# Tuning a nanobody against holo-[acyl-carrier-protein] synthase

The target is holo-[acyl-carrier-protein] synthase from Chloroflexota, an enzyme that attaches a phosphopantetheine arm to acyl carrier protein.

Target sequence: MLSVGVDLTEIPRIRRALDRWGERFLRRIYTPAEVAYCRGRVPELAARFAAKEAISKALGTGLVGVSWVEMEVLADHRGKPLVALHGRALARARELGLDEWAISLTHTDATAAAFVVAMGSSQETRPGQP

Starting nanobody: QVQLVETGGGLVQAGGSLRLSCVASGGTSNIYFTGWFRQAPGKERDFVAGILLRNGNAYYQDSVKGRFTISRDNAKNTVYLQMNSLKPEDTAVYYCKAYVLRGSRGTGVEDVWGRGTLVTVSS

Modelled complex:
């Protein structure tokens, strides 16, 4: 199985949410590890917001039945983004057989974007038949 | 399998200090984030402070900023919570939690909790 998700998030939208809700917004949307990584940088927060929406699209749920913090975006030692799923999001991925995930993030001054691909690395397909 | 043991809890008067330790064992190389949570009687478990083990970046709940400091000693597989200027509202059982990455290409994360250590701050 192969699944994809893409999303765009306006950076000023995230800035306004931070200005209005502060720490409540951060705790609702981001894990403590994501907040520690981003250190208040709004483009990075917006990219992760877009990433969670993209992941939810790849899971086929949208945001119904999974929460924002269950779709975590980490970074390796070189800053490459990685997907880490928890709770109901992880359970949904397992139900669909999606056990490999790749993600890319980017942003301009105004817009952050995320693109995710998920696949079932253990799923076998039969050779084609006419 | 990762196991966590908290130490350093106890009874202290308001204004005092304690240092909590969270010692990890068993497959510790895959821990990427360690956090402290606390649970007061009759309340939900709440985040206190956490640290990325790769680079030491930390995040604190607003109520503890400036009073608590989280740090790490990767050689000892230990994360510390230095708690200064303690208040009676800091009274809680403090839990250490580790996020452990599973697999080389998997997306699963194992949440590992310690058993907790009691901190009592008397007025």
């Amino acid at each position: 199985m192969l699944s994809v998700g893409v999303d765009l998030t306006e950076i000023p939208r995230i800035r306004r949410a931070l200005d209005r809700w502060g720490e409540r917004f951060l705790r609702r949307i981001y894990t403590p590890a994501e907040v520690a990584y981003c250190r208040g940088r709004v483009p990075e927060l917006a990219a992760r917001f877009a990433a969670k929406e993209a992941i939810s699209k790849a899971l086929g749920t949208g945001l119904v039945g999974v929460s924002w913090v269950e779709m975590e975006v980490l970074a390796d030692h070189r800053g490459k983004p990685l997907v880490a799923l928890h709770g109901r999001a992880l359970a949904r991925a397992r139900e669909l057989g999606l056990d490999e995930w790749a993600i890319s993030l980017t942003h301009t001054d105004a817009t952050a974007a995320a693109f995710v691909v998920a696949m079932g690395s253990s799923q076998e397909t039969r050779p084609g038949q006419p | 399998q990762v196991q966590l043991v908290e130490t350093g809890g106890g009874l202290v008067q308001a204004g005092g200090s304690l240092r909590l330790s969270c010692v990890a064992s068993g497959g510790t190389s895959n821990i990427y984030f360690t956090g402290w949570f606390r649970q007061a009687p009759g309340k939900e478990r709440d985040f206190v402070a956490g640290i990325l083990l790769r680079n030491g970046n930390a995040y604190y709940q607003d109520s503890v900023k400036g009073r608590f400091t989280i740090s790490r000693d990767n050689a000892k597989n230990t994360v510390y919570l230095q708690m200064n200027s303690l208040k009676p509202e800091d009274t809680a059982v403090y839990y250490c939690k580790a996020y452990v990455l599973r697999g080389s290409r998997g997306t699963g994360v194992e949440d590992v909790w310690g058993r907790g250590t009691l901190v009592t701050v008397s007025s």

The site on the target combines a helical patch, including P32, A33, A36 and Y37, with strand and loop residues such as E72, L74, H77 and E100. The binder meets it with its three variable loops, CDR1, CDR2 and CDR3, and part of its framework.

Every structure and binding outcome here comes from a structure prediction model, and none is measured. Numbering runs sequentially along each chain instead of following an antibody scheme. Mutations are always in the binder, and each trial is made on the running best, initially the starting nanobody.

## Trial 1: T34M, A58T

What happens with T34M in CDR1 and A58T in CDR2?

Prediction: The pair is strongly disfavored by the calculation. Binder T34 has no steady target contact, and A58 only grazes target A36. The variant cannot be placed reliably on the target, and these sparse contacts do not explain why.

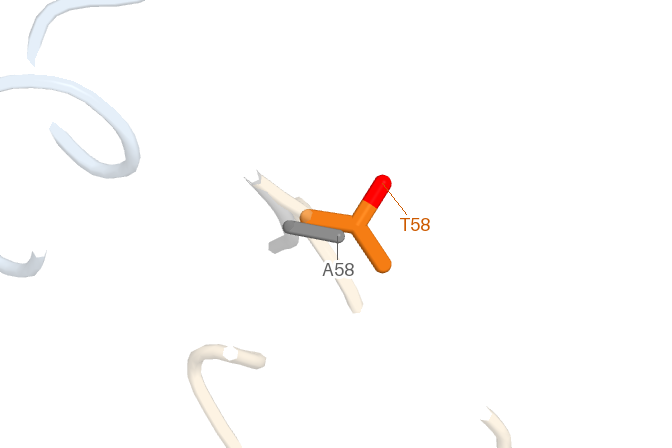
A58T, with the old side chain gray and the new one orange; target residues, blue in close-ups, are too distant to appear here. The close-ups each come from a single predicted structure, whose polar contacts are dashed; the text goes by what most predictions agree on, which may be fewer bonds.

## Trial 2: F33L, L52T, N57D

How does the binder fare with F33L, L52T and N57D?

Prediction: The calculation strongly disfavors them. In the running best, binder F33 rests on target P32 and A33, L52 on target A33, A36 and Y37, and N57 on target A36. No dependable pose emerges for the variant. Smaller or more polar side chains may cover this nonpolar patch poorly, though no one mutation can be blamed.

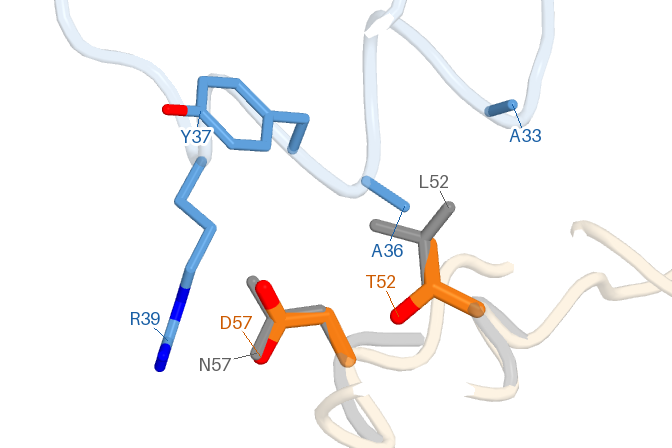
L52T and N57D, with the variant laid onto the earlier pose beside target A33, A36, Y37 and R39.

## Trial 3: N57D, D111S

What if N57D is paired with D111S in CDR3?

Prediction: This variant is disfavored, so the starting design remains the running best. Binder residue 57 goes from packing against target A36 to skimming A36 and R39, while residue 111 grazes target H86 either way. The pose shifts, separating binder Y32 from target E72 and binder L52 from target A33. Aspartate forms no salt bridge with the nearby arginine to offset these losses.

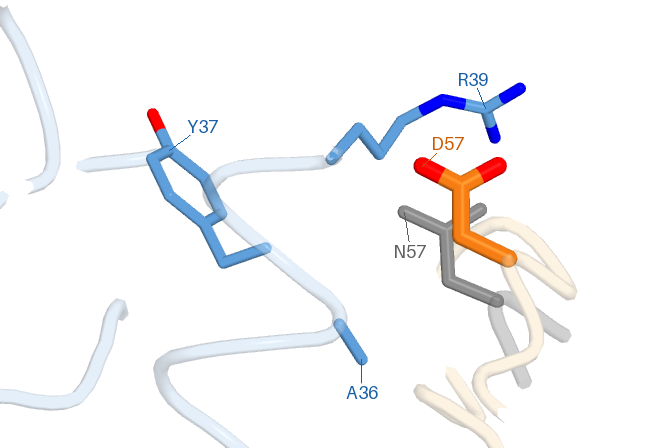
N57D beside target A36, Y37 and R39.

## Trial 4: R54H, N57W, G108V

What follows from R54H and N57W in CDR2, with G108V in CDR3?

Prediction: The set is strongly favored by the calculation and becomes the running best. Binder W57 lies against target Y37 and R39, where asparagine met A36. Binder H54 keeps target H77 but gives up D76, and V108 has no steady contact.

Elsewhere, binder Y32 moves its hydrogen bond from target E72 to the A75 backbone, binder Y99 gains target A33, and binder T107 loses its backbone bond to target L85. Tryptophan's broad ring suits both tyrosine and arginine neighbors, making it a plausible source of the gain, although it is not tested alone.

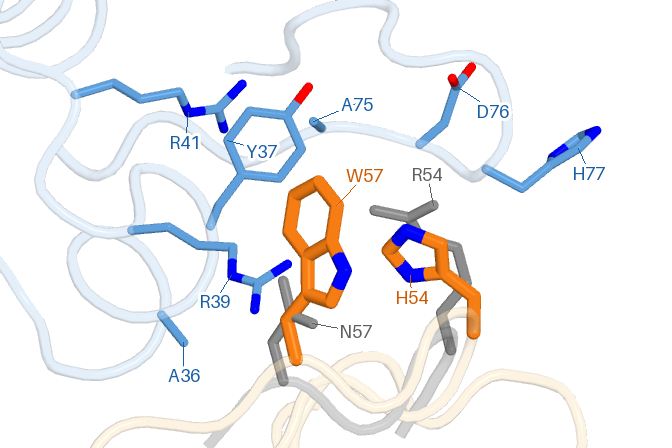
N57W and R54H near target A36, Y37, R39, D76 and H77.

## Trial 5: F33Y, L52M, H54D

Where do F33Y, L52M and H54D take the design?

Prediction: They are disfavored by a wide margin. Binder Y33 keeps target A33 but loses P32, M52 still covers target A36 and Y37, and D54 scarcely reaches target H77. The salt bridge from binder D46 to target R27 also disappears. The added hydroxyl and acid may disturb packing, but their effects cannot be separated.

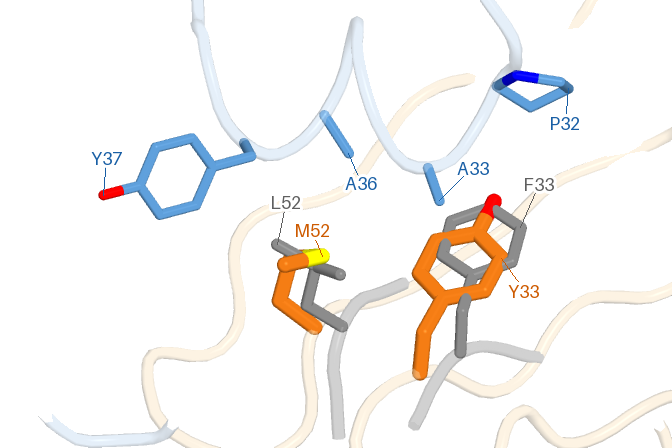
L52M and F33Y with target P32, A33, A36 and Y37.

## Trial 6: L52R, R105N, T107N

What is the effect of L52R alongside R105N and T107N in CDR3?

Prediction: The calculation heavily disfavors this combination. Binder R52 keeps target Y37 and hydrogen-bonds to the backbone of A75 and D76, but leaves A36. Binder N105 loses the contact with target E100, and residue 107 remains peripheral. The new bonds may not repay the cost of putting a charge where leucine covered a nonpolar surface.

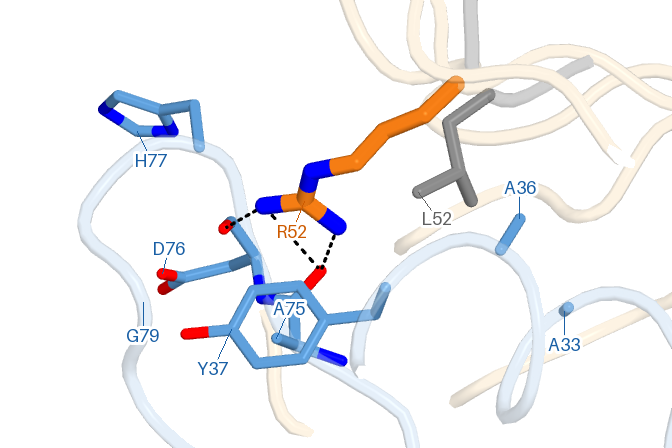
L52R among target A36, Y37, A75 and D76.

## Trial 7: W57I, A58T, Y99S

How do W57I, A58T and the CDR3 mutation Y99S compare with the running best?

Prediction: They are strongly disfavored. Binder I57 touches target A36 and R39 but misses Y37, while T58 only brushes target A36. Binder S99 loses tyrosine's packing on target A33 and E72. Losing the ring against target Y37 is one possible cause, though two aromatics leave together.

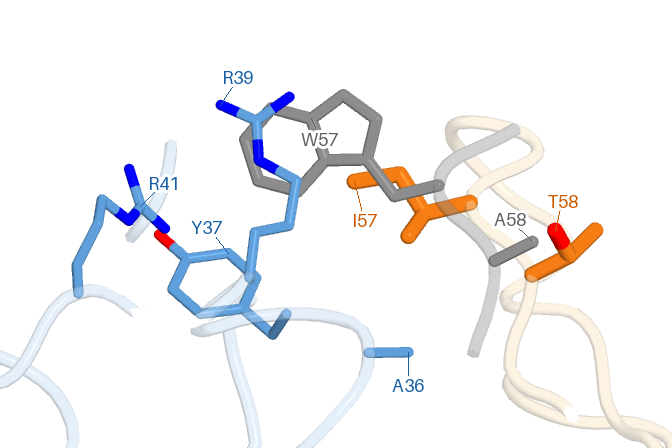
W57I and A58T beside target A36, Y37, R39 and R41.

## Trial 8: H54R, G103S, G106Y

What comes of H54R together with G103S and G106Y in CDR3?

Prediction: The calculation favors this variant, and all three mutations are carried forward. Binder R54 packs against target H77 as histidine did, and residue 103 still has no steady contact. Binder Y106 reaches target D99, where glycine offered nothing. That extra surface may help, as may a less flexible loop with two fewer glycines.

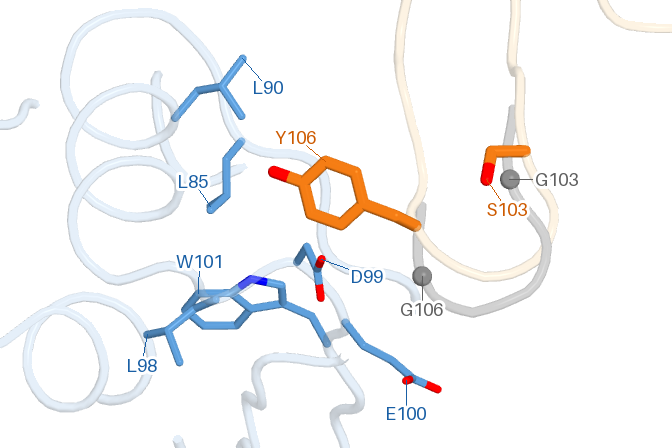
G106Y and G103S near target L98, D99, E100 and W101.

## Trial 9: Y32V, W57E, R105E

What happens when Y32V in CDR1 joins W57E and R105E?

Prediction: The result is strongly disfavored. The binder adopts a different pose, in which its V32 meets target D76 and L82 instead of L74 and the A75 backbone. Binder E57 forms a salt bridge with target R39 but loses Y37, and E105 loses arginine's bridge to target E100. One new charge pair apparently cannot make up for the combined changes.

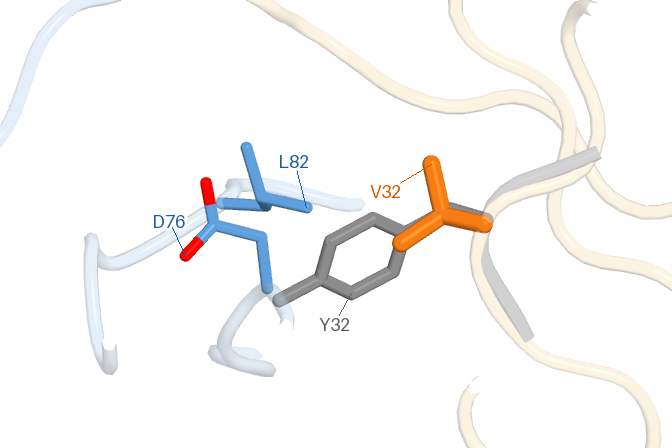
Y32V, with the old binder laid onto the new pose beside target D76 and L82.

## Trial 10: A58T, Y106P

What do A58T and Y106P do?

Prediction: They are neither favored nor disfavored, and the running best is kept. Binder T58 grazes target A36 just as alanine does. Binder P106 retains target D99 and adds W101, suggesting that this position does not require an aromatic ring.

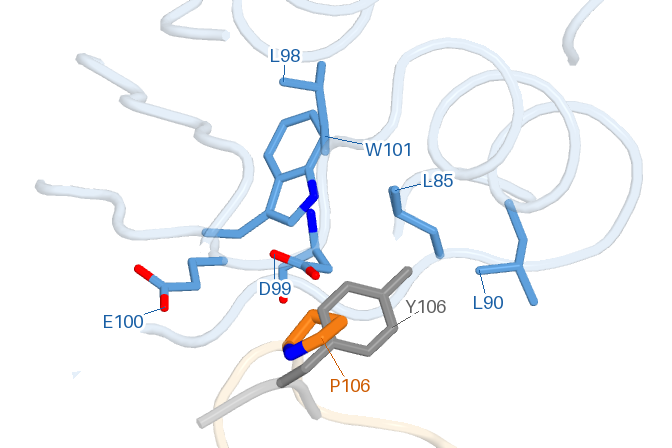
Y106P near target D99, E100 and W101.

## Trial 11: R54K, W57I, A58I

How does CDR2 respond to R54K, W57I and A58I?

Prediction: The calculation disfavors them by a large margin. None of the three new side chains holds a steady contact, so their predecessors' packing on target H77, Y37 and R39 is gone. The pose shifts, and binder F33 and L52 lose target P32 and A36, respectively. Preserving charge at 54 and hydrophobicity at 57 seems insufficient here, although the bulkier residue 58 could also matter.

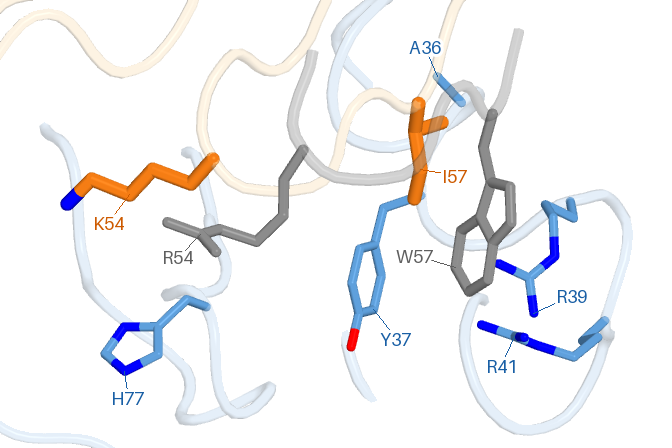
W57I and R54K with target Y37, R39 and H77.

## Trial 12: W57N, R105N, Y106G

What if W57N and Y106G restore two starting residues, with R105N added?

Prediction: This set is strongly disfavored. Binder N57 hydrogen-bonds to the backbone of target A36 and packs against A36 and R39, but no longer covers Y37. Binder N105 loses the salt bridge to target E100, and G106 leaves target D99. A small polar side chain may be a poor substitute for tryptophan's surface, even with a hydrogen bond.

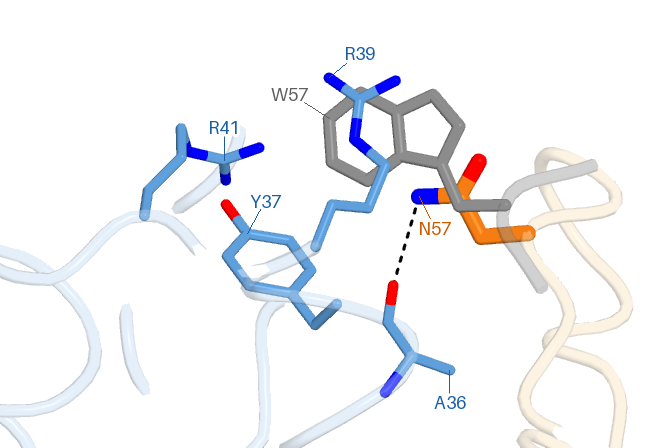
W57N beside target A36, Y37, R39 and R41.

## Trial 13: Y32K, F33L, R105K

Where do Y32K, F33L and R105K lead?

Prediction: The calculation strongly disfavors the variant. As the pose shifts, binder K32 moves from target L74 and A75 to L82, and binder L33 from target P32 and A33 to L74. Binder K105 keeps its charge but not the bridge to target E100. The two CDR1 rings may help seat the binder over the helical patch.

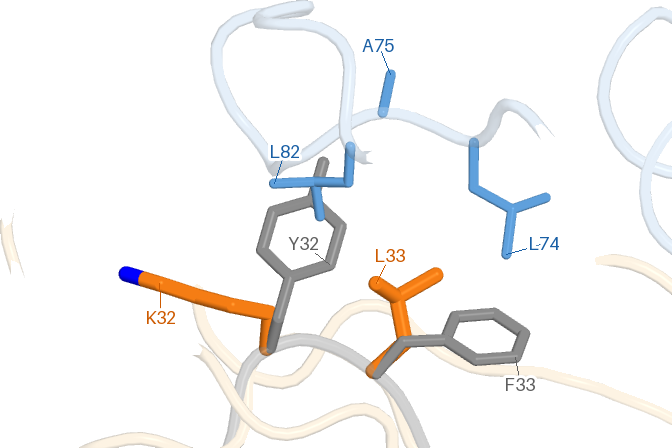
F33L and Y32K, with the old binder laid onto the new pose near target L74, A75 and L82.

## Trial 14: F33T, T107I

What is the outcome of F33T with T107I?

Prediction: The pair is heavily disfavored. The variant has no reliable placement, so its contacts cannot be read. Binder F33 covers target P32 and A33, whereas T107 only skims target L74 and L82 to A84. Removing the ring therefore seems the likelier cause.

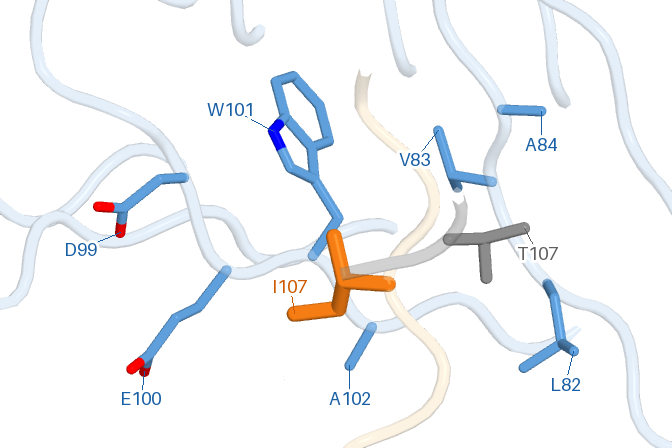
T107I near target L82, V83, A84 and W101.

## Trial 15: Y32G, A58V

How does the design fare with Y32G and A58V?

Prediction: It is strongly disfavored by the calculation. Binder G32 loses both the packing on target L74 and the hydrogen bond to the A75 backbone, while V58 just brushes target R39. Binder D46 also loses its bridge to target R27. Glycine removes a ring and a hydroxyl at once and may also loosen CDR1.

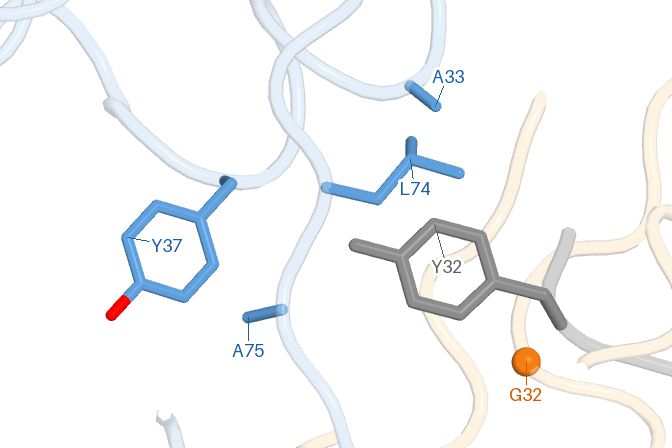
Y32G with target A33, Y37, L74 and A75.

## Trial 16: Y99N, R105Q

What follows from Y99N and R105Q in CDR3?

Prediction: The pair is favored by the calculation and enters the running best. Binder N99 gives up packing on target A33 and E72, and Q105 trades the bridge to target E100 for glancing contact with D99 and E100.

Meanwhile, binder Y32 releases the backbone of target A75 to pack on and hydrogen-bond to E72, and binder L52 regains target A33. A smaller residue 99 may let these neighbors settle, but serine there also came with the Y32 bond in strongly disfavored trial 7, so the explanation is incomplete.

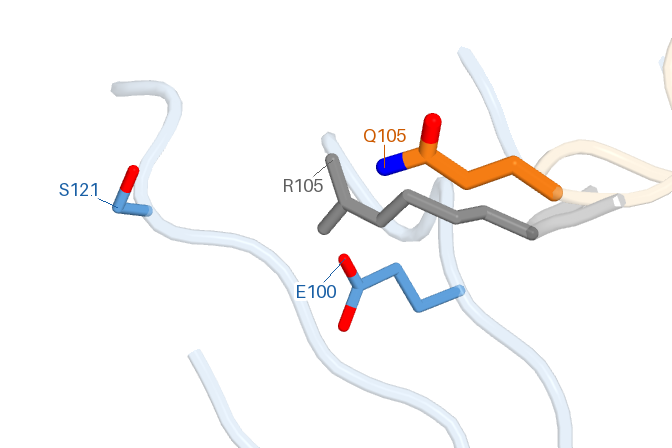
R105Q near target E100 and S121.

## Trial 17: F33L, R54E, Y59H

What happens with F33L, R54E and the CDR2 mutation Y59H?

Prediction: The calculation strongly disfavors them, and the running best stands. Binder L33 still touches target P32 and A33. Binder E54 keeps target H77 but loses the hydrogen bond to the D76 backbone, and H59 keeps its bond to target E23 but loses P32. Thinner coverage of the proline, or an acid near target D76, could account for the drop.

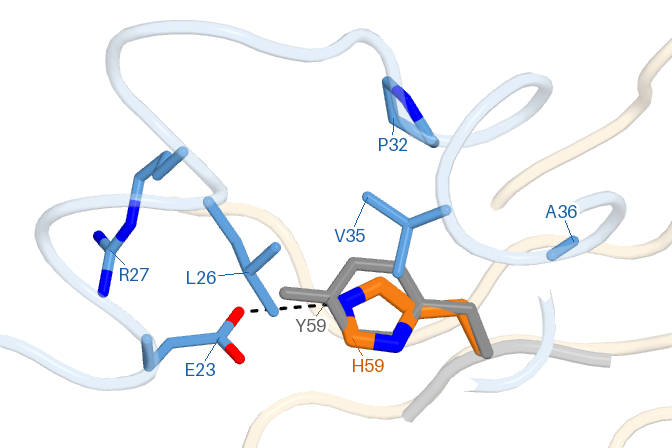
Y59H among target E23, P32, V35 and A36.

## What this target wants from a binder

The overall best is the design from trial 16, strongly favored over the start by the calculation, with a confidently predicted interface. It carries N57W, Y99N, G103S, R105Q, G106Y and G108V.

Final sequence: QVQLVETGGGLVQAGGSLRLSCVASGGTSNIYFTGWFRQAPGKERDFVAGILLRNGWAYYQDSVKGRFTISRDNAKNTVYLQMNSLKPEDTAVYYCKANVLRSSQYTVVEDVWGRGTLVTVSS

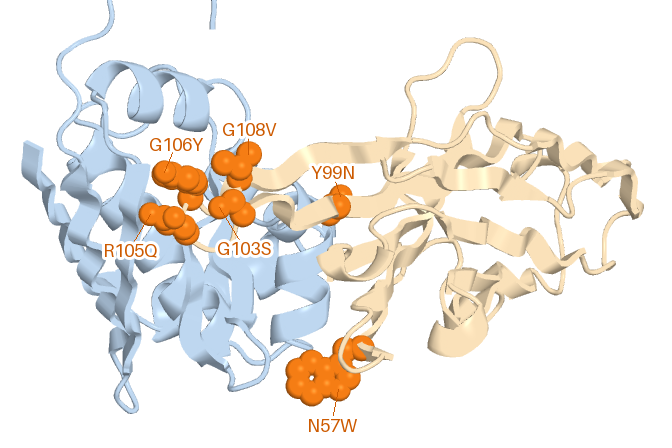
The final complex, with the target pale blue, the binder pale orange and side chains that differ from the start as orange spheres.

The predictions favor aromatic and nonpolar coverage of the target's helical patch: binder F33, F47 and Y59 around target P32, binder L52 across target A33, A36 and Y37, and binder W57 against target Y37 and R39. Polar contacts surround this core. Binder Y32 bonds to target E72, R54 to the target D76 backbone, Y59 to target E23, and D46 to target R27.

CDR3 appears more forgiving. Binder position 106 accepts tyrosine or proline, and neither a ring at 99 nor a salt bridge from 105 is required.

The predictions disfavor every variant that replaces binder Y32, F33, L52, W57 or Y59, or puts an acid at 54 or 57, even when a new hydrogen bond or salt bridge appears. Because the mutations come in groups, these individual preferences remain inferences.